# Fitting a nanobody to serine acetyltransferase

How can a binder cover greasy side chains without stranding the polar groups beside them? This site on bacterial serine acetyltransferase poses that problem, mixing aliphatic residues and tyrosines with lysines and amides. All structures and outcomes here are a model's predictions, not measurements.

The target: MMIHPYNITITPYATLGKNVNILKGATIGISNGKRAGAPTIGNSVYIGINSTIIGGINIGDDVMIAPNTFVNCDIPSHSVVIGNPCKIVSKDNATKQYIYYKV

The starting nanobody: DVQLQESGGGSVQAGGSLTLSCTASGLIDGFIYFGWYRQAPGKERELIATILPKDIKYYKDSVQGRFIITRDNTGDNTKSTVTLQMNRLKPEDTAVYYCNTIDLRTAKQTWGQGTRVTVSS

Structure prediction before any mutation:
Amino acid sequence: MMIHPYNITITPYATLGKNVNILKGATIGISNGKRAGAPTIGNSVYIGINSTIIGGINIGDDVMIAPNTFVNCDIPSHSVVIGNPCKIVSKDNATKQYIYYKV
Amino acid sequence: DVQLQESGGGSVQAGGSLTLSCTASGLIDGFIYFGWYRQAPGKERELIATILPKDIKYYKDSVQGRFIITRDNTGDNTKSTVTLQMNRLKPEDTAVYYCNTIDLRTAKQTWGQGTRVTVSS
């Protein structure tokens, strides 16, 4: 599910789970270098405005990626991810209040 | 609409300290990203510090350990004040500093007018 879909770029090789909210300006892309390939993204993931996720990485479930964040490494489930280079903070229910879900 | 009021800039000698303040009003529910950015002459605007809900913080490496971002927890969800304590200031910290808010649910972004900081050697 995409909220405010302007300027969103997603490689067709990425794998996304359920309840992935992608905000405007976000990029999900491939890498040909370190961590080659496309991202695999789990369930209940918030991808904040202008964030970038690249490479053959695994992002778990319940991950909040803050605005303006650059992700090029594996992210465990139950995380808040912020900054460039990104910082990973363990957080239960990281997305609970941010993810819009429709049945 | 969110409105931002910034204060606390000025001139200081290298090694000194300044505190910047940003008060956001017109907030609805308090799920707000606060970012401090700066723009030095001839350079691009850069993110230097962030505070998220639950006081999750980020600092750019160049300011880590010298700058401290804090939020005033007054309990009023329509208004929030965030401060940036800047210690051991260097001439390269000279810039216009901008407060930025992003509503994490709507993606609405608001910028402050900017606060000048000058650090002389």

Numbering runs sequentially along each chain, not by an antibody scheme. Mutations are always in the binder, and each variant is compared with the parent sequence, the best design up to that point.

## The CDR3 loop

Binder L104 rests on target M64, P67 and Y98 and hydrogen-bonds through its backbone to Y46, while binder Q109 grazes target I49. Do L104F and Q109E disrupt association?

No, they are predicted to promote it, and this variant becomes the parent sequence. F104 trades the hydrogen bond for packing against target Y46, E109 only brushes the surface, and binder A107 gains a backbone bond to target K24. The larger ring plausibly covers more nonpolar surface, though neither mutation is tested alone.

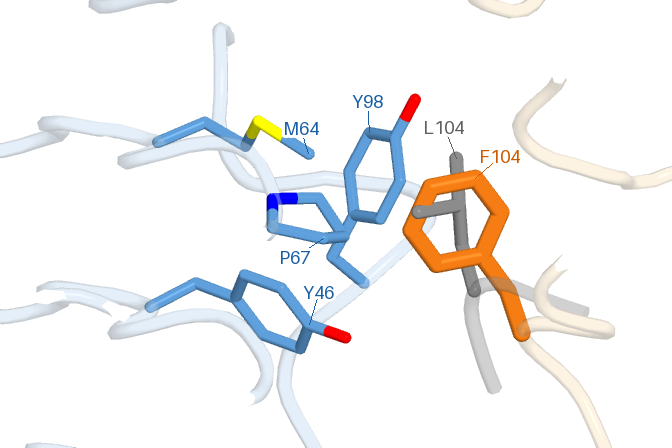
L104F beside target Y46, M64, P67 and Y98, with the old side chain gray, the new one orange and the target's residues blue. In every panel, a dashed line is a polar contact in that particular model; a bond that most other predictions lack is treated as absent in the text.

## CDR1, CDR2 and their neighbors

Binder Y33 meets target P67 and N68, K54 lies near target K91, Y58 covers target I82, G83 and K87, and Y59's backbone bonds to that same K87. Do Y33W, K54S, Y58E and Y59E make a stronger binder, a weaker one, or no change?

A weaker one, by prediction. W33 loses a hydrogen bond to target N68, E58 keeps only target I82, and S54 and E59 make no lasting contact. These losses may outweigh relief from the lysine–lysine repulsion.

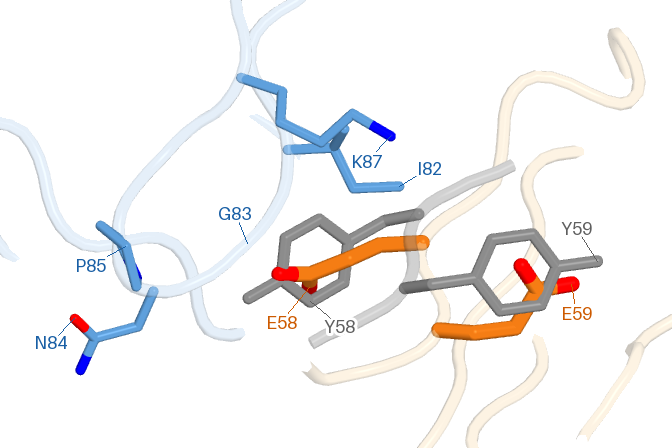
Y58E and Y59E near target I82, G83 and K87.

Binder F31 lies against target Q97 and Y98, while I32 has no stable partner. How do F31G and I32Y rate?

Very harmful to predicted binding. Neither new residue holds onto the target, and contacts shift in CDR2 and CDR3. Glycine has no side chain to replace the ring, a likely cost.

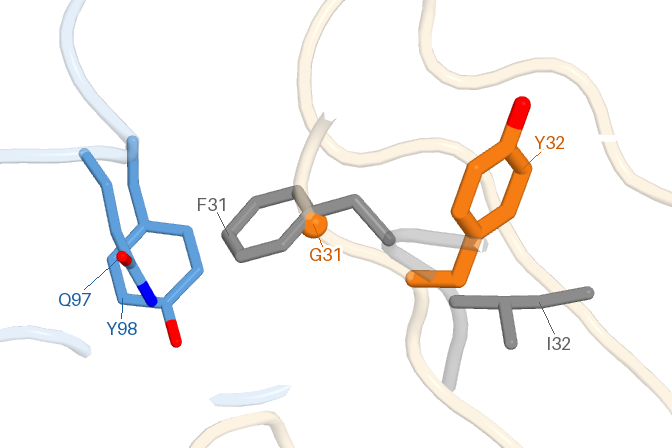
F31G and I32Y with target Q97 and Y98.

Binder L52 touches target A66 and I82, Y58 also covers I82, N100 grazes target N68, and A107 meets target H4 and K24. How do L52Q, Y58T, N100S and A107S change binding?

They sharply erode predicted binding, leaving no reliable placement on the target. Putting glutamine's amide against nonpolar side chains is one possible cause.

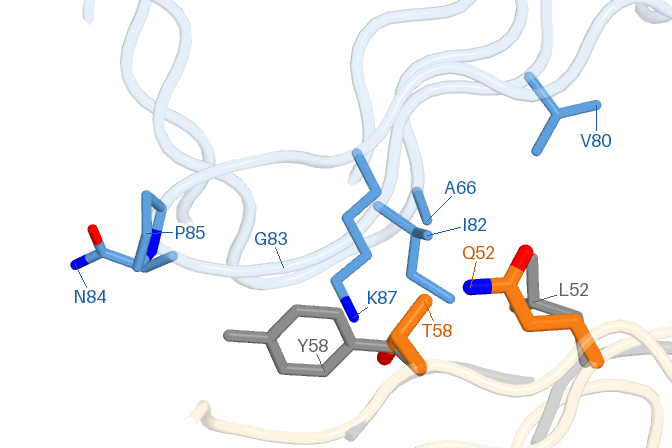
Y58T and L52Q, overlaid on the parent's pose, near target A66, I82 and K87.

Binder rings F31, Y33, Y58 and F104 touch target Y98, P67, I82 and M64, respectively. Do F31Y, Y33H, Y58F and F104L disrupt association?

Yes, severely, in the model, which cannot settle on a complex. Leucine already served at 104 in the starting design, and the earlier contacts do not explain so large a drop.

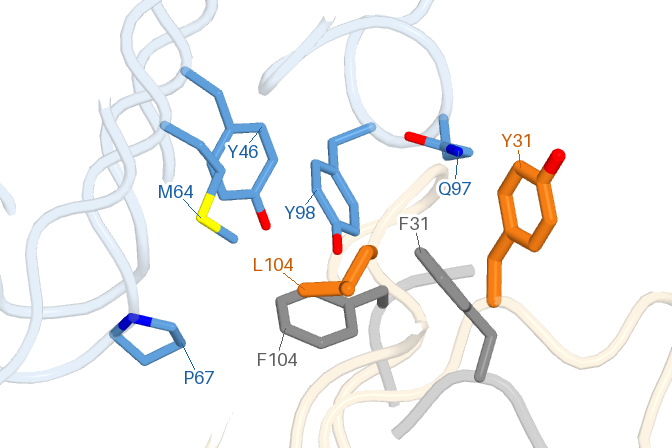
F104L and F31Y near target M64, P67, Q97 and Y98.

Binder P53 skims target Y98, while Y58 spreads over target I82, G83 and K87 and bonds to the N84 backbone. Do P53S and Y58S give stronger, weaker or unchanged binding?

Much weaker predicted binding. S53 loses contact, S58 retains only target I82, and binder F31 slips off target Y98. Removing proline may loosen CDR2, but the two effects cannot be separated.

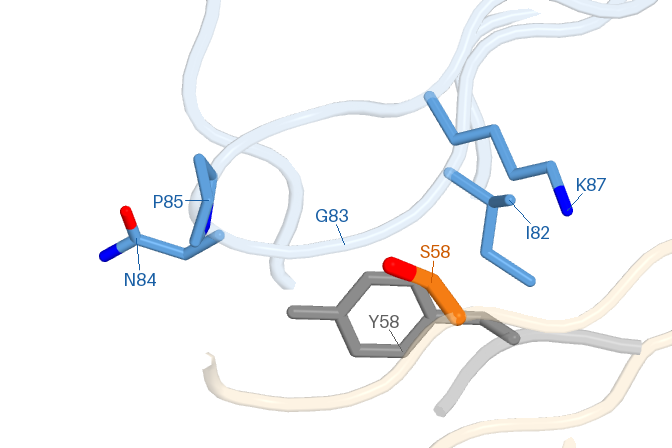
Y58S beside target I82, G83, N84 and K87.

## The target's strands and the adjoining loops

Binder I56 sits on target V80 and K91, F104 on the patch around target P67, R105 just reaches target Q97, and A107 meets target H4 and K24. How do I56R, F104Y, R105T and A107I rate?

Most likely very harmful, as no convincing complex is predicted. Arginine at 56 would bring positive charge toward target K91, one of several possible liabilities.

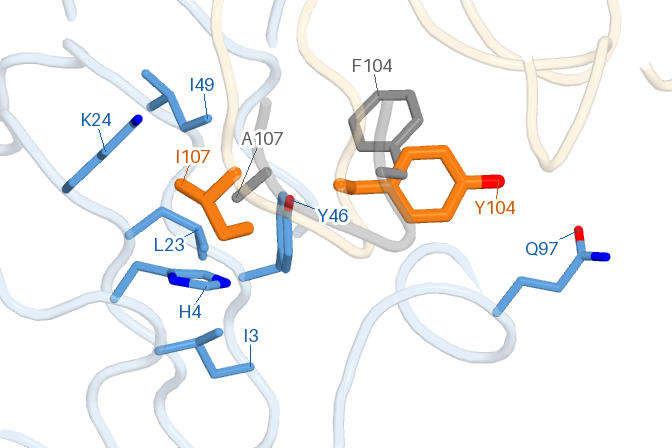
A107I and F104Y, superimposed on the parent's pose, near target H4, K24 and Y46.

Binder I56 and Y58 cover target V80 and I82, with lysines alongside. What do I56Q and Y58R do to binding?

They greatly erode it in the model, and the binder's position becomes uncertain. Polar ends probably suit these greasy residues poorly, and arginine could repel target K87.

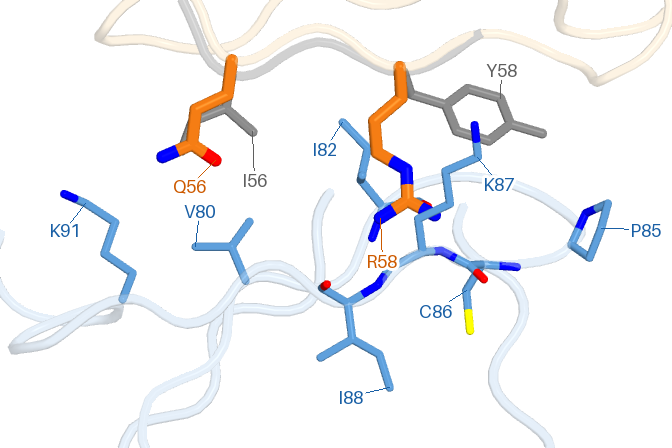
Y58R and I56Q, placed on the parent's pose, near target V80, I82, K87 and K91.

Binder F31 and F104 share target Y98, Y33 bonds to target N68, and Y58 covers target I82. Do F31L, Y33F, Y58P and F104I disrupt association?

Yes, predicted association suffers badly, with no dependable binding mode. All the replacements are nonpolar, so greasiness alone seems insufficient, and proline may also distort the CDR2 backbone.

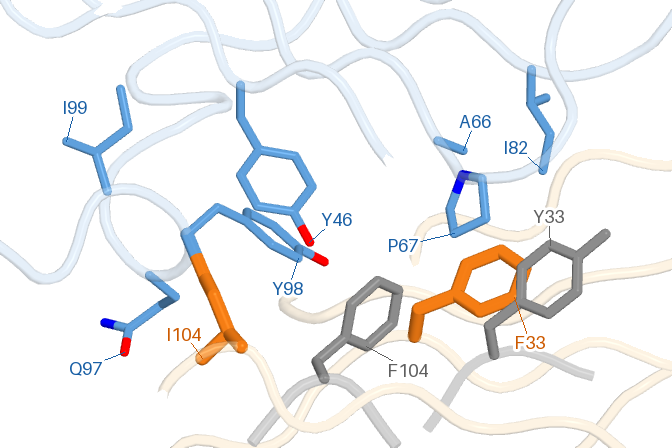
F104I and Y33F near target Y46, P67 and Y98.

Binder L52 and Y58 share target I82, Y59's backbone bonds to target K87, and I102 rests on target I49 and P67. Is a variant with L52N, Y58L, Y59W and I102L stronger, weaker or unchanged?

Far weaker, by prediction, and it cannot be placed with confidence. Asparagine again brings an amide to nonpolar position 52, though the other mutations may contribute.

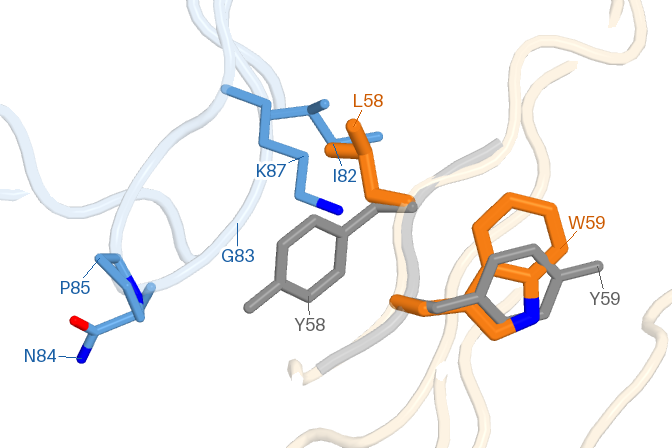
Y58L and Y59W, overlaid on the parent's pose, near target I82, G83 and K87.

Binder F31 touches target Q97 and Y98, while L52, I56 and Y58 cover target A66, V80 and I82. How do F31P, L52T, I56Y and Y58R rate?

Very harmful, the model suggests, and no clear arrangement emerges. Reshaping so many packing residues together probably spoils the fit.

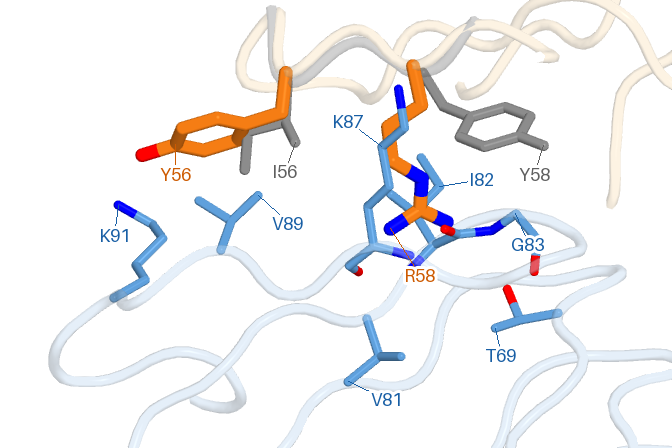
Y58R and I56Y, set on the parent's pose, near target I82, K87, V89 and K91.

Binder Y58 lies by target K87 and I102 on target I49 and P67, while R105 and T106 skim target Q97 and H4. How do Y58R, I102S, R105S and T106V change binding?

Predicted binding falls steeply, without a trustworthy complex. Serine would leave nonpolar surface uncovered, and arginine again approaches a lysine.

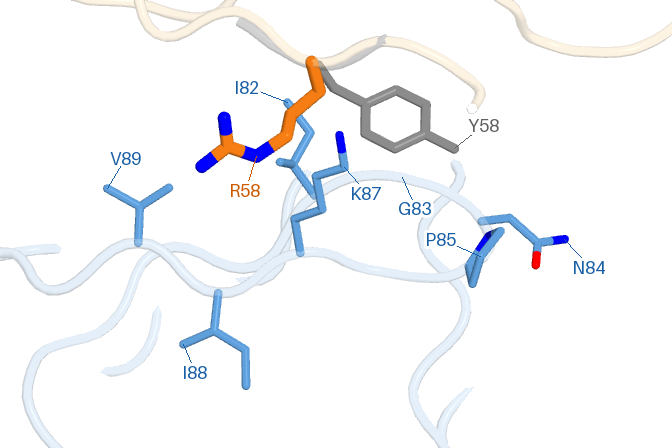
Y58R, superimposed on the parent's pose, near target I82, P85 and K87.

## Around target M64 and P67

Binder L52 contacts target A66 and I82, while A107 touches target H4 and bonds through its backbone to K24. Do L52I and A107S disrupt association?

No, predicted association improves, and both enter the parent sequence. I52 packs against target M64 and I82, and S107 keeps the backbone bond. Isoleucine may help by changing shape while staying nonpolar, but the credit is shared.

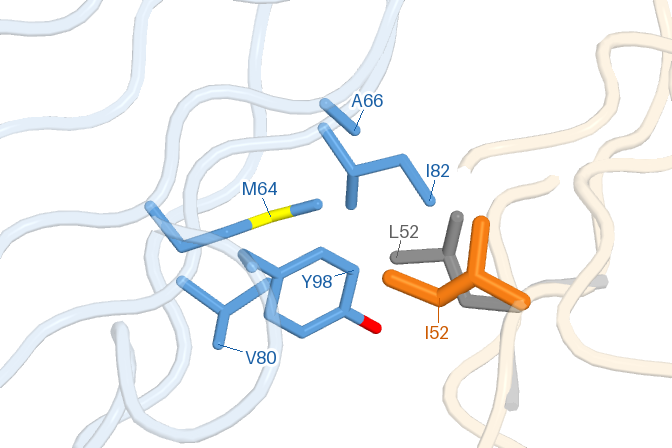
L52I among target M64, A66, I82 and Y98.

Binder F31 and F104 flank target Y98, Y33 bonds to target N68, and E109 grazes target N50 and N68. Do F31L, Y33F, F104Y and E109Y strengthen binding, weaken it or leave it alone?

They weaken it greatly, by prediction. Y104 and Y109 gain hydrogen bonds, but Y104 leaves target M64 and P67, which F33 now covers. L31 loses target Y98, and binder positions 33 and 37 both lose their bonds to target N68. The new contacts apparently fail to compensate.

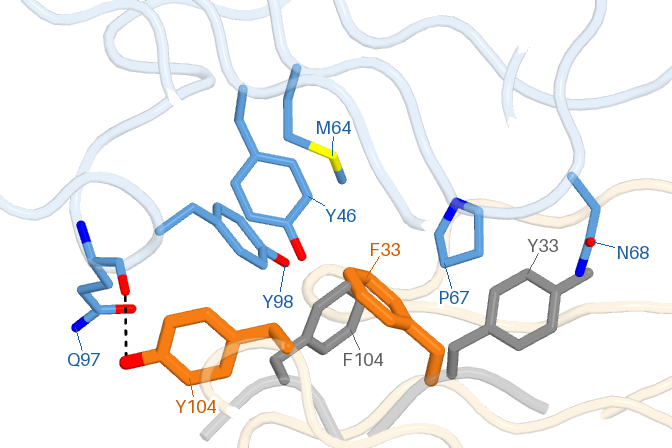
F104Y and Y33F near target Y46, M64, P67, N68 and Y98.

Binder Y33 meets target P67 and N68, and I56 sits on target V80. How do Y33A and I56M rate?

Most likely very harmful, with no credible complex predicted. Alanine may be too short to reach the proline, and flexible methionine may fit less snugly than isoleucine.

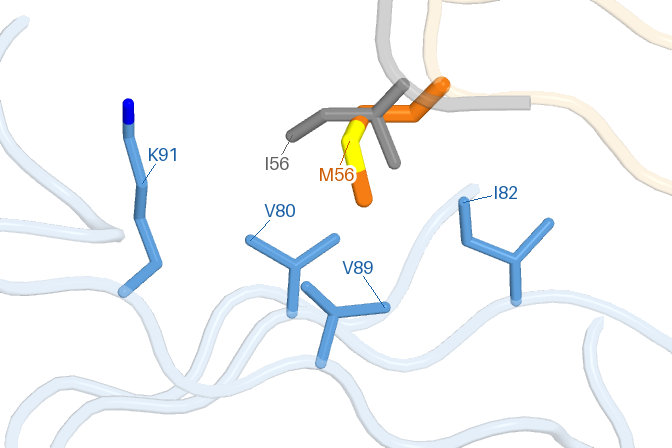
I56M near target V80, I82, V89 and K91.

Binder Y33 touches target P67 and N68, K54 faces target K91, Y58 covers target I82, G83 and K87, and F104 occupies the patch around target M64. How do Y33Q, K54D, Y58A and F104M change binding?

They boost predicted binding, and all four join the parent sequence. D54 forms a salt bridge with target K91, plausibly turning repulsion into attraction. M104 packs on target M64, P67 and Y98 and restores the backbone bond to Y46. Q33 still reaches target P67 and A58 still reaches target I82, so neither tyrosine is indispensable in this combination.

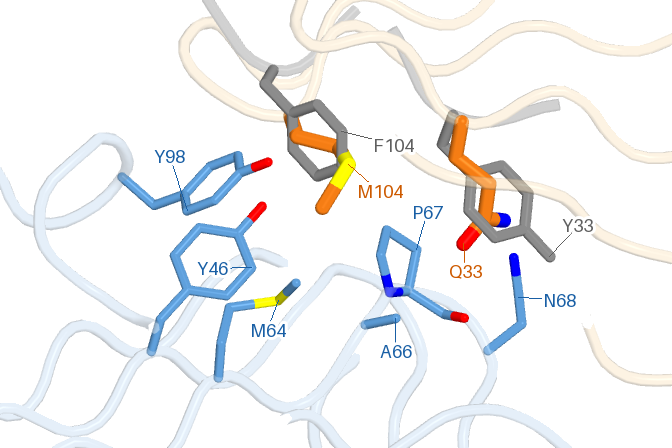
F104M and Y33Q near target Y46, M64, P67 and Y98.

Binder P53 brushes target Y98, and I102 covers target I49 and P67. Do P53E and I102E disrupt association?

Yes, strongly, in the model. The binder shifts, with E53 pairing with target K91 and E102 bonding to target N68, but packing on target I49, A66 and Q97 by binder positions 102, 52 and 31 is lost. The added polar contacts seem to come at the expense of fit.

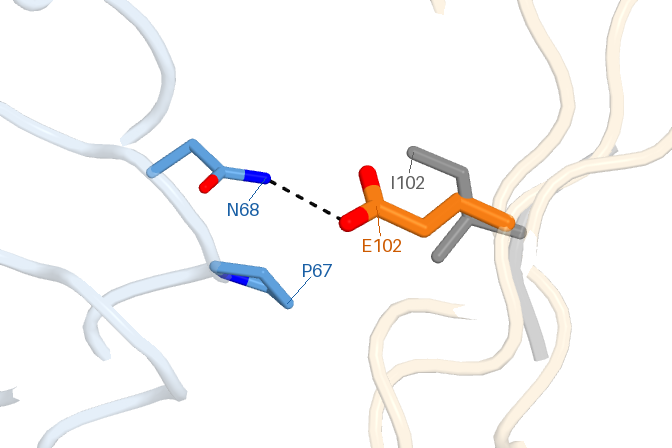
I102E beside target P67 and N68, with the old binder overlaid on the new pose.

Binder T50 touches target I82, K57's backbone bonds to target K87, M104 covers target M64, P67 and Y98, and S107 skims target L23. Do T50V, K57Y, M104N and S107L give stronger, weaker or unchanged binding?

Much weaker predicted binding. V50 and Y57 preserve their contacts and L107 packs on target L23, but N104 only grazes target Y100, and binder R105 loses its bond to target Q97. Vacating the nonpolar patch is the likeliest cause.

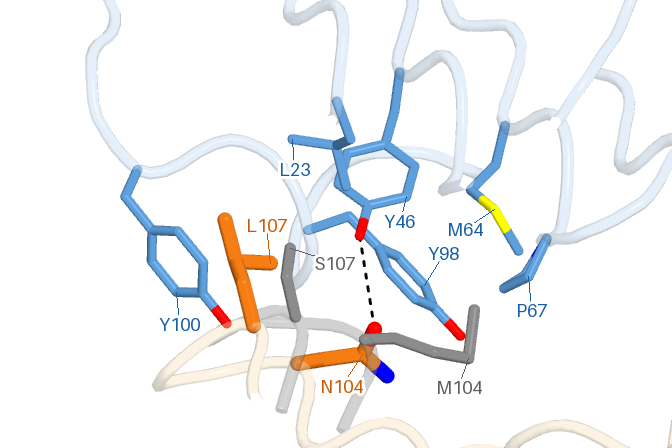
M104N and S107L near target L23, M64, P67 and Y98.

## The whole interface

The best design carries Y33Q, L52I, K54D, Y58A, L104M, A107S and Q109E. It is predicted to bind far better than the start, with a confidently modelled interface.

Its sequence: DVQLQESGGGSVQAGGSLTLSCTASGLIDGFIQFGWYRQAPGKERELIATIIPDDIKAYKDSVQGRFIITRDNTGDNTKSTVTLQMNRLKPEDTAVYYCNTIDMRTSKETWGQGTRVTVSS

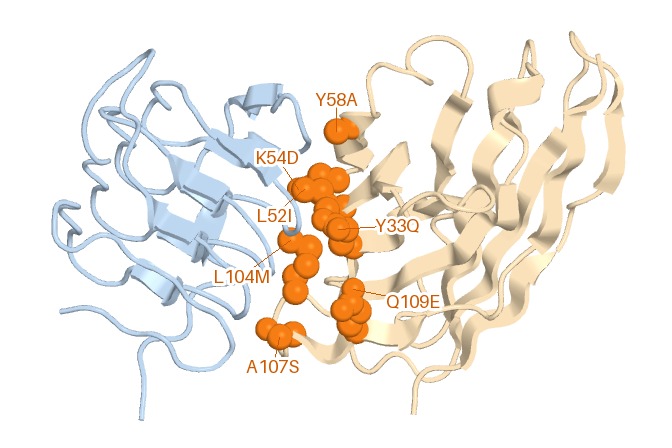
The final complex, with the target pale blue, the binder pale orange and side chains that differ from the start as orange spheres.

What does this target want from a binder? The predictions favor methionine or phenylalanine at 104 over target M64, P67 and Y98, with F31 against target Q97 and Y98. They favor aliphatic side chains elsewhere: I102 on target I49 and P67, I52 on target A66 and I82, and I56 on target V80 and V89. Around this core, D54 complements target K91, Y37 bonds to target N68, K57's backbone bonds to target K87, and R105 bonds to the target Q97 backbone. Glutamine at 33 and alanine at 58 suffice in this setting.

The predictions disfavor polar replacements at 52, 56, 102 and 104, arginine near the target's lysines, and replacing F31. Since every variant combines mutations, these preferences remain inferences.